# Fitting a minibinder to a clan AA aspartic protease

The surface this minibinder covers is a patch of strands and neighbouring loops on a clan AA aspartic protease from Pseudomonadota. Hydrophobic side chains lie there alongside charged ones, including an arginine and several glutamates.

Target sequence: MGLTYASIKLTNLFSRQSVQVSALVDTGATFMCVTEEIALQLGFDIGEVMQQMVTLADGHQRKVPKIAPVEIAFENRSYVTEAVVLDNEPLLGVIPLEAMDLMVDSRLQRLIVNPQHPNYPVGLAK

Starting binder, 81 residues: MIVRADIQAKSEEQLESHQYYVRQLKKNKDLYGNIEYQVEEDGSRAYFVIEPDRENLEILLKYLRFLEVVPNLRVEVEIEN

Predicted starting complex, target first:
């Protein structure tokens, strides 16, 4: 399966600063992940934020900065959540994907709103 | 309009998280208009009474709705028109 990128808008609710980013859709990631540059562009003070333990791709765990509240917007969907700061490319993880009820169309390699629920998101109760 | 928010840490391990989120409300009071609050001495619970400006109500509600889904917090929100 190839890589899928989505154009999303990130907004710091308090500063009202926004940035449009191309994020890798990554169902192996839990959180929205942003770069330090994006976090600073959004107006977060990374020195005064909580830390989040994450498992890196190599299996090692590391504490990284966690910023909130970040609004993520894609098409007609949005969700306010936390994001972690990693100096990688931006990642759109499972939490925002499920909250906004988004899917990857693997034939087109695009992020889409779940076509069974075009007007509102539906989450899975597990 | 009056917004009341009761924000509690679910456990002693969650006090840092609770204090962080409460500090964000206090730090951004200029967005909300009038805000009064009381915090328990141990930092485990905070009450907010917020009279938001009309233009900032949506931001406040979005933040409070976010807090309601933070798994380490117990959040109760009451809105009076």
């Amino acid at each position: 399966m190839g890589l899928t990128y989505a154009s999303i808008k990130l907004t710091n609710l308090f500063s009202r600063q926004s940035v449009q980013v191309s994020a890798l859709v990554d169902t192996g990631a839990t959180f929205m992940c942003v770069t330090e540059e994006i976090a600073l562009q959004l107006g977060f003070d990374i020195g005064e934020v909580m830390q989040q333990m994450v498992t890196l791709a190599d299996g090692h765990q590391r504490k990284v900065p966690k910023i909130a509240p970040v609004e993520i917007a894609f098409e007609n969907r949005s969700y306010v959540t936390e994001a972690v700061v990693l100096d990688n490319e931006p990642l759109l993880g499972v939490i925002p994907l499920e909250a906004m009820d988004l899917m990857v169309d693997s034939r087109l390699q695009r992020l889409i709103v779940n076509p069974q629920h075009p007007n509102y998101p539906v989450g899975l109760a597990k | 309009m009056i917004v009341r928010a009761d924000i509690q840490a679910k456990s002693e391990e969650q006090l840092e998280s609770h204090q962080y989120y409460v500090r964000q409300l206090k730090k951004n009071k200029d967005l909300y208009g009038n805000i009064e609050y009381q915090v328990e001495e141990d930092g485990s619970r905070a009450y907010f009474v917020i009279e938001p400006d009309r233009e900032n109500l949506e931001i406040l509600l979005k933040y409070l709705r976010f807090l309601e889904v933070v798994p380490n917090l117990r959040v109760e929100v009451e809105i009076e028109n």

Every structure and every shift in binding described here comes from computation, and none has been checked by experiment.

At the start, the binder's first helix lays Tyr20 against target Val49 and Met50, with binder Tyr21 alongside. The loop that follows brings Asn28, Leu31 and Tyr32 to target Phe14. The second helix, bearing Ile59, Lys62, Tyr63 and Phe66, spans the target from Leu13 and Phe14 across to Glu82. Each trial makes one or two swaps in the parent sequence, meaning the best design so far, and is compared with it.

## The first helix and the loop after it

What does Y21F, which removes a hydroxyl from the first helix, do to the design? By the model, it is about as likely to bind as before, and the parent sequence stays. Binder Tyr21 rests on target Met50 and hydrogen-bonds to target Glu82, while phenylalanine keeps only the Met50 contact. The hydrogen bond seems to add little here, perhaps because water can satisfy both partners about as well.

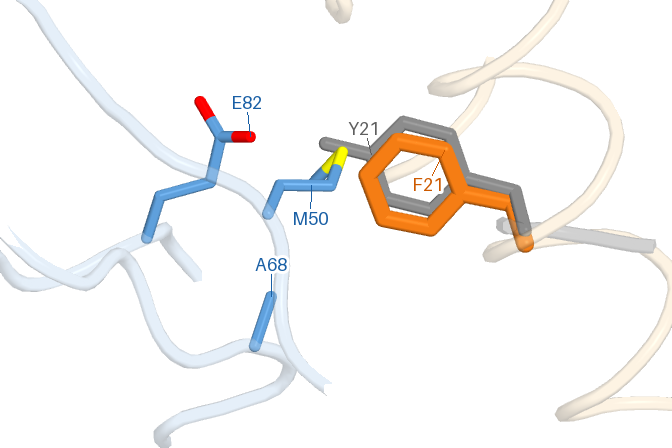
Y21F is shown near target Met50, Ala68 and Glu82, with the old side chain gray, the new one orange and the target's residues blue. The close-ups each come from a single predicted structure, whose polar contacts are dashed; only those that persist from model to model count as bonds in the text.

How does Q24L+Y32T fare, changing the first helix and the loop together? The pair is more likely to bind in the model and becomes the parent sequence. Binder Gln24 only grazes target Phe14, and leucine grazes both Phe14 and Ala68. Thr32 gives up the tyrosine's packing against Phe14, while binder Ser17 replaces Tyr21 on target Met50. Leucine may suit these nonpolar surroundings, but neither swap can be credited alone.

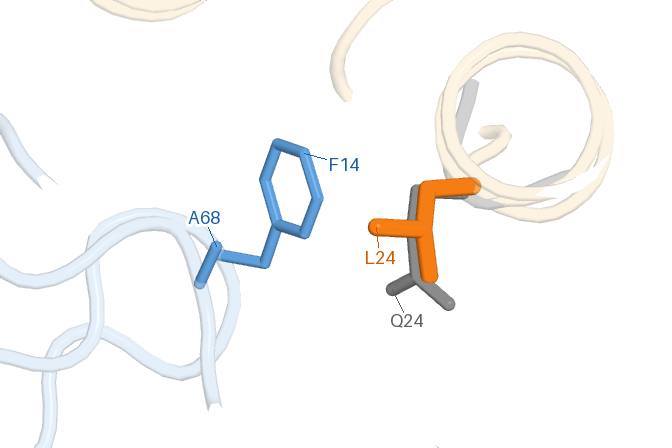
The Q24L swap is shown with target Phe14 and Ala68.

## The second helix and the fourth strand

Can isoleucine stand in for the second helix's phenylalanine, as in F66I? The model makes this variant far less likely to bind, so Phe66 stays. Its ring lies across target Ala68, Pro69, Val80, Thr81 and Glu82. With isoleucine, the binder cannot be placed reliably on the target, leaving no new contacts to interpret. A shorter, branched side chain plausibly cannot cover the same area.

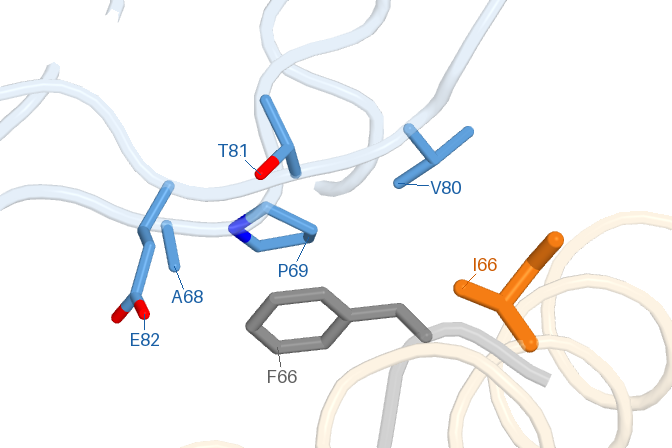
F66I is shown among target Ala68, Pro69, Val80, Thr81 and Glu82.

What follows from E76T, which takes a negative charge off the binder's fourth strand? The predicted likelihood of binding hardly moves, and the swap is not kept. Neither glutamate nor threonine makes lasting contact with the target, which probably explains the indifference.

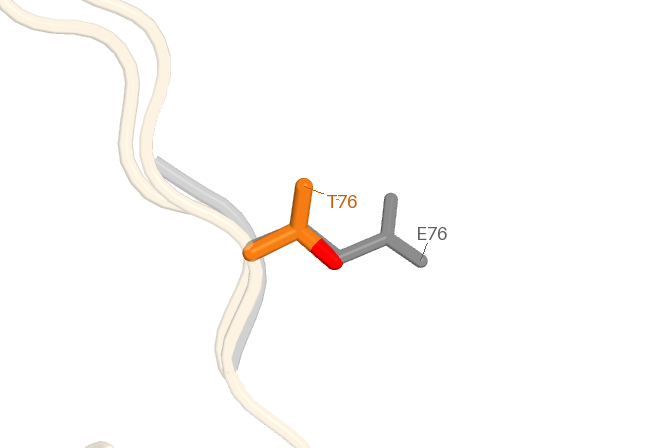
E76T is shown with no target residue near enough to draw.

Back on the second helix, what happens when Y63Q trades a ring for an amide? Binding becomes far less likely, by the model, and tyrosine is retained. Binder Tyr63 sits against target Phe14 and Pro69. Glutamine still meets Phe14 and hydrogen-bonds to the backbone of target Leu13, but leaves Pro69.

Contacts also shift elsewhere. Binder Arg23 gains a salt bridge with target Glu48, for instance, while binder Lys62 comes off Leu13. The new polar contacts apparently do not repay the lost aromatic packing.

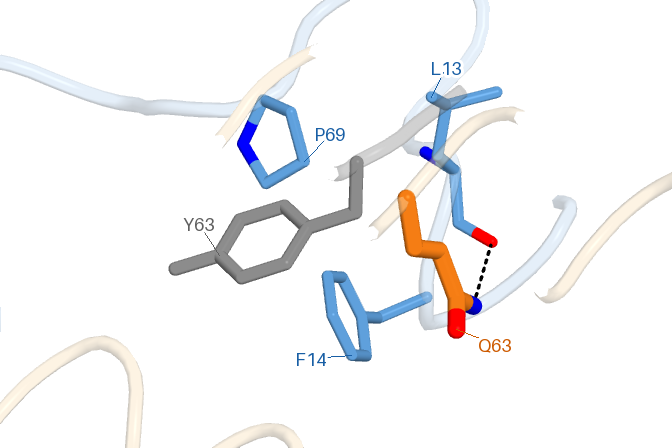
Y63Q is shown beside target Leu13, Phe14 and Pro69.

## The loop facing target Phe14

What if N28A trims this loop side chain to a methyl group? The design is less likely to bind in the model, so the parent sequence is unchanged. Both asparagine and alanine touch target Phe14, and the contacts alone do not explain the drop. The amide may help the fit or support the loop's shape.

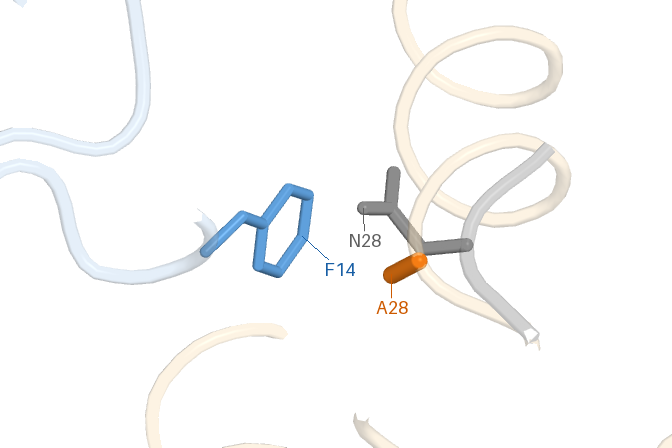
N28A is shown next to target Phe14.

And if N28F puts a large ring in the same place? This variant is also predicted to be less likely to bind and is set aside. Phenylalanine meets target Phe14 as asparagine does, and binder Leu24 settles onto target Ala68. Since a small and a large nonpolar residue both fall short, hydrophobic contact alone seems insufficient at this position.

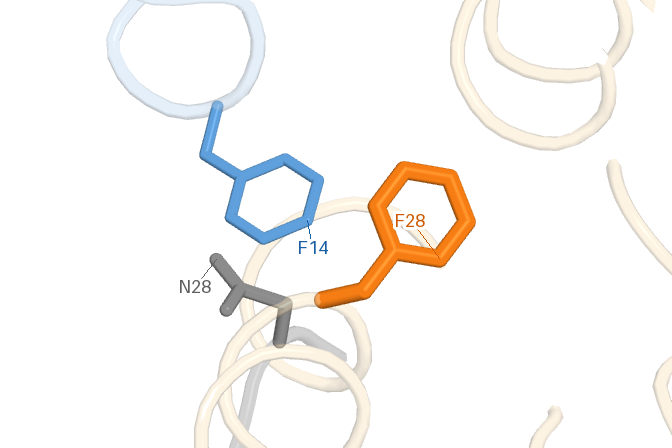
N28F is shown with target Phe14.

What about N28Q, which keeps the amide and lengthens the side chain by one carbon? By the model, the result is far more likely to bind, and it becomes the parent sequence. Gln28 still lies against target Phe14. Elsewhere, binder Glu55 gains a salt bridge with target Arg16, binder Val70 reaches target Glu82, and binder Tyr21 takes back target Met50 from Ser17. The extra reach may let a neutral amide fit beside Phe14 while the rest of the binder seats itself better.

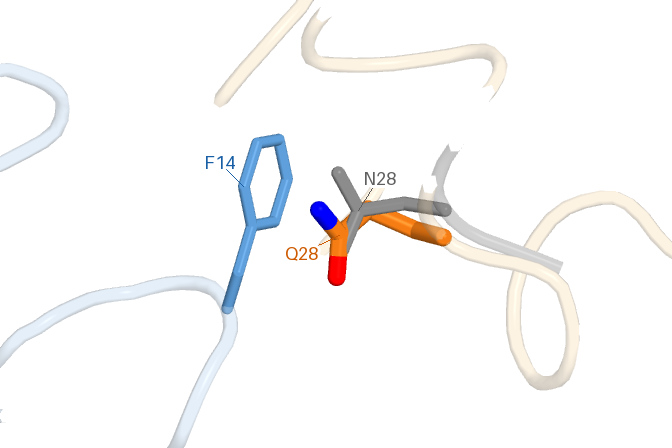
N28Q is shown alongside target Phe14.

## Loop positions along the binder

Does L73F, in a loop beyond the second helix, make a difference? The variant is about equally likely to bind in the model, and Leu73 stays. Neither side chain holds a contact with the target. Binder Tyr21 gains packing against target Ala68, and binder Asp30 forms a salt bridge with target Arg16, which shows that added contacts need not improve a prediction.

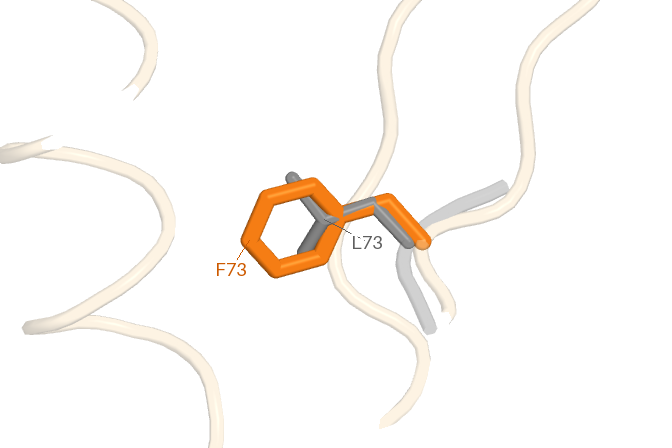
L73F is shown without target residues, as none lies close enough.

What does an aromatic ring at loop position 32 do, through T32F? It makes the design more likely to bind, by the model, and is carried forward. Threonine has no stable contact with the target, whereas phenylalanine packs against target Phe14. Binder Phe66 also picks up target Pro69, binder Tyr21 moves from target Met50 to Ala68, and binder Asn56 loses its hydrogen bond to target Arg16.

Covering more of Phe14 is a likely source of the gain. The earlier success of Q24L+Y32T therefore need not mean that threonine itself helps.

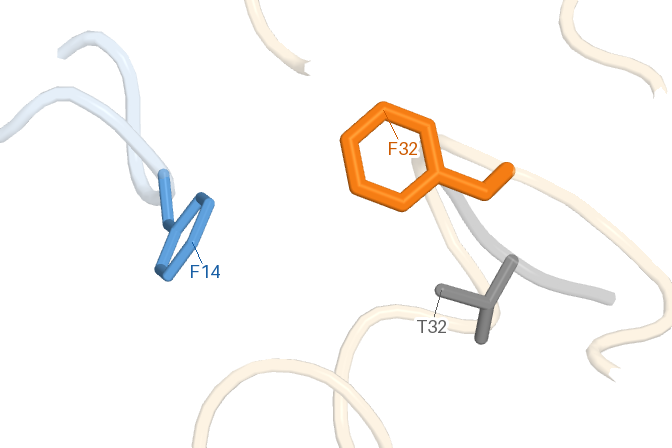
T32F is shown near target Phe14.

How does the same loop respond to a negative charge, with Q28D? The model finds it far less likely to bind, and Gln28 remains. Aspartate only brushes target Phe14, where glutamine packs against it. Binder Asn56 regains its bond to target Arg16, but binder Tyr21, Tyr63 and Val70 lose target Ala68, Leu13 and Thr81, respectively. A short, strongly hydrated carboxylate is probably a poor neighbour for the Phe14 ring. Of the residues tried here, the predictions prefer the longer neutral amide.

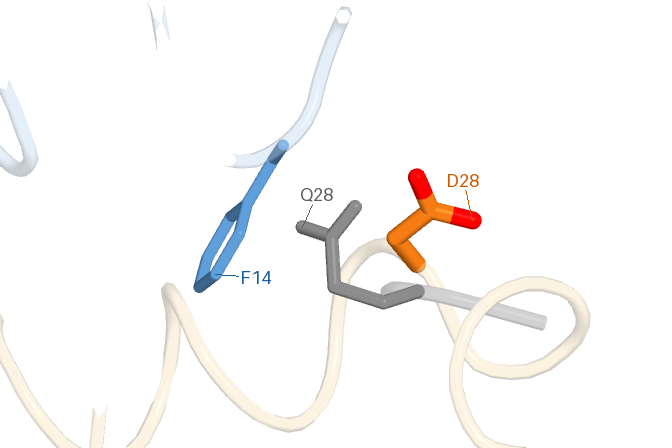
Q28D is shown beside target Phe14.

## The face of the second helix and the neighbouring loop

What comes of V70T, which makes a second-helix side chain more polar at similar size? Modelled binding is about as likely as before, so valine is kept. Binder Val70 touches target Thr81 and Glu82, and threonine keeps only Glu82. This residue's contact with Thr81 appears to matter little.

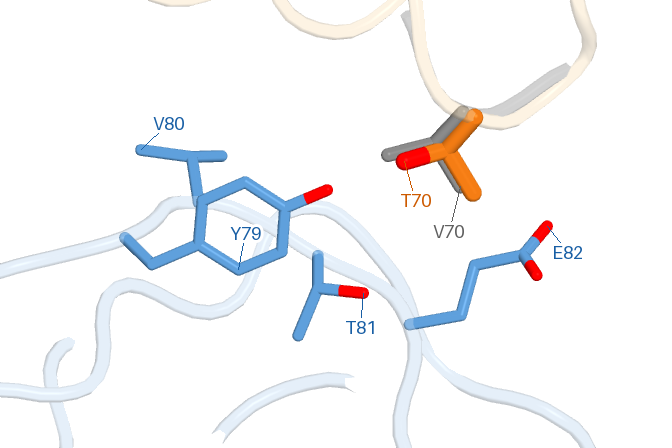
V70T is shown with target Tyr79, Val80, Thr81 and Glu82.

What happens when L31F+K62F places rings in both the loop and the second helix? The pair is far less likely to bind, according to the model, and neither swap is kept. Binder Leu31 lies against target Phe14 and Arg16, but Phe31 retains only Arg16. Binder Lys62 packs against target Leu13 and forms a salt bridge with target Glu71, whereas Phe62 merely skims Leu13 and has no charge to pair. Either swap could be responsible, since each removes a contact that looks useful.

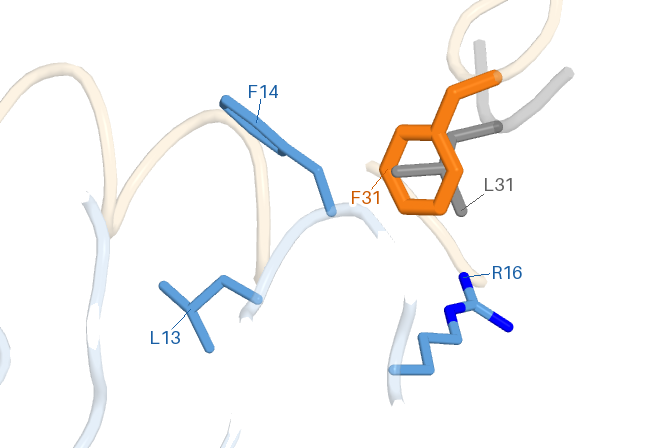
The L31F swap is shown with target Leu13, Phe14 and Arg16.

Can a flexible hydrophobic chain do the ring's job in F66M? The variant is less likely to bind, by the model, and the parent sequence stands. Methionine keeps target Ala68, Pro69, Val80 and Thr81 but misses Glu82. Among other shifts, binder Tyr63 comes off target Leu13 and binder Val70 off Thr81. Methionine probably covers much of the patch without matching the ring's broad, rigid surface.

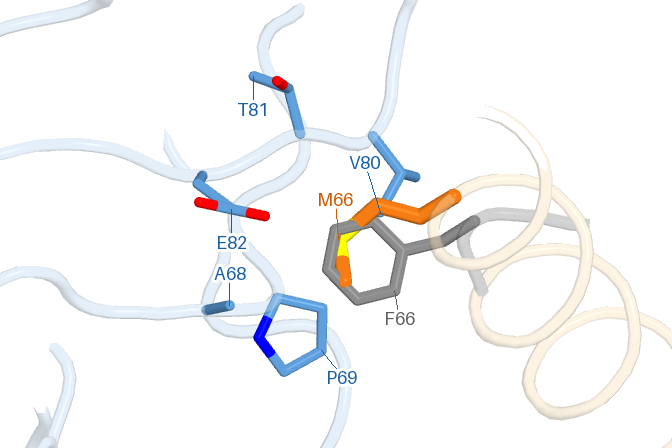
F66M is shown against target Ala68, Pro69, Val80, Thr81 and Glu82.

How does F32W+K62G fare, enlarging the loop's ring while removing a helix side chain? Binding is predicted to be far less likely, and the pair is dropped. Trp32 meets target Phe14 as phenylalanine does. Gly62 loses the salt bridge to target Glu71 and makes only glancing contact with target Leu13 and Val80, and glycine also tends to destabilize helices. Both trials that replace Lys62 fare badly, which suggests that it matters, although neither tests it alone.

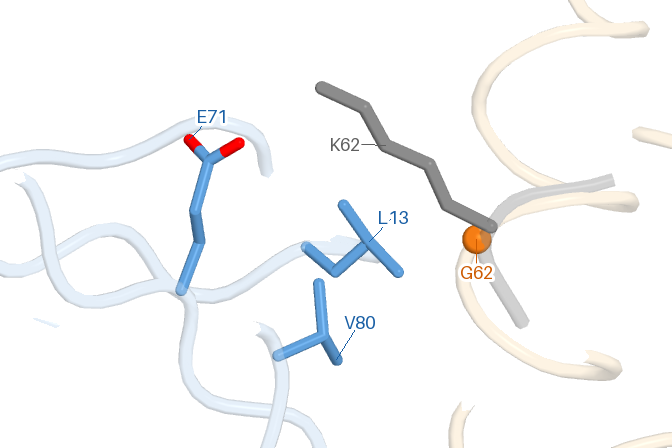
The K62G swap is shown with target Leu13, Glu71 and Val80.

What does adding a hydroxyl through F66Y do? By the model, the design is less likely to bind, so phenylalanine stays. Tyrosine keeps target Ala68, Val80 and Thr81 and hydrogen-bonds to Glu82, but loses Pro69. Binder Tyr21 meanwhile gives up Ala68 and its own hydrogen bond to Glu82, and binder Tyr63 leaves target Leu13. Accommodating the hydroxyl may shift the ring enough to cost more in packing than the new bond returns.

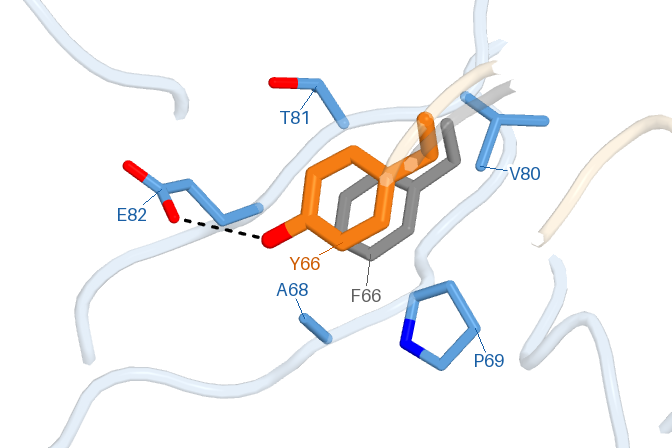
F66Y is shown near target Ala68, Pro69, Val80, Thr81 and Glu82.

## The whole interface

The best design overall carries Q24L+N28Q+Y32F relative to the start. By the model it is far more likely to bind than the starting binder, and its interface is predicted with confidence.

Final sequence: MIVRADIQAKSEEQLESHQYYVRLLKKQKDLFGNIEYQVEEDGSRAYFVIEPDRENLEILLKYLRFLEVVPNLRVEVEIEN

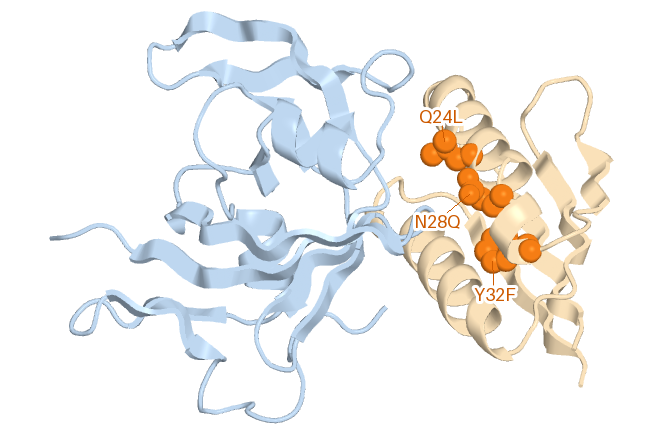
The final complex is shown with the target pale blue, the binder pale orange and the side chains that differ from the start as orange spheres.

The predictions favor a binder that surrounds target Phe14, using glutamine at binder position 28 and phenylalanine at 32, together with Leu31, Ile59 and the aromatic Tyr63. They also favor phenylalanine at binder position 66, spread over target Ala68, Pro69 and Val80 through Glu82. Binder Lys62 looks worth keeping for its pairing with target Glu71, though the evidence for it, as for Leu24 and Leu31, comes from paired swaps. Binder Tyr20, Tyr21, Val69 and Val70 complete the interface. Conservative swaps at 21 and 70 make little predicted difference, as do those tried away from the target at 73 and 76.

The predictions argue against alanine, phenylalanine or aspartate at binder position 28, glutamine at 63, and methionine, tyrosine or especially isoleucine at 66. On this surface, they favor preserving well-fitted aromatic packing over trading it for a new hydrogen bond.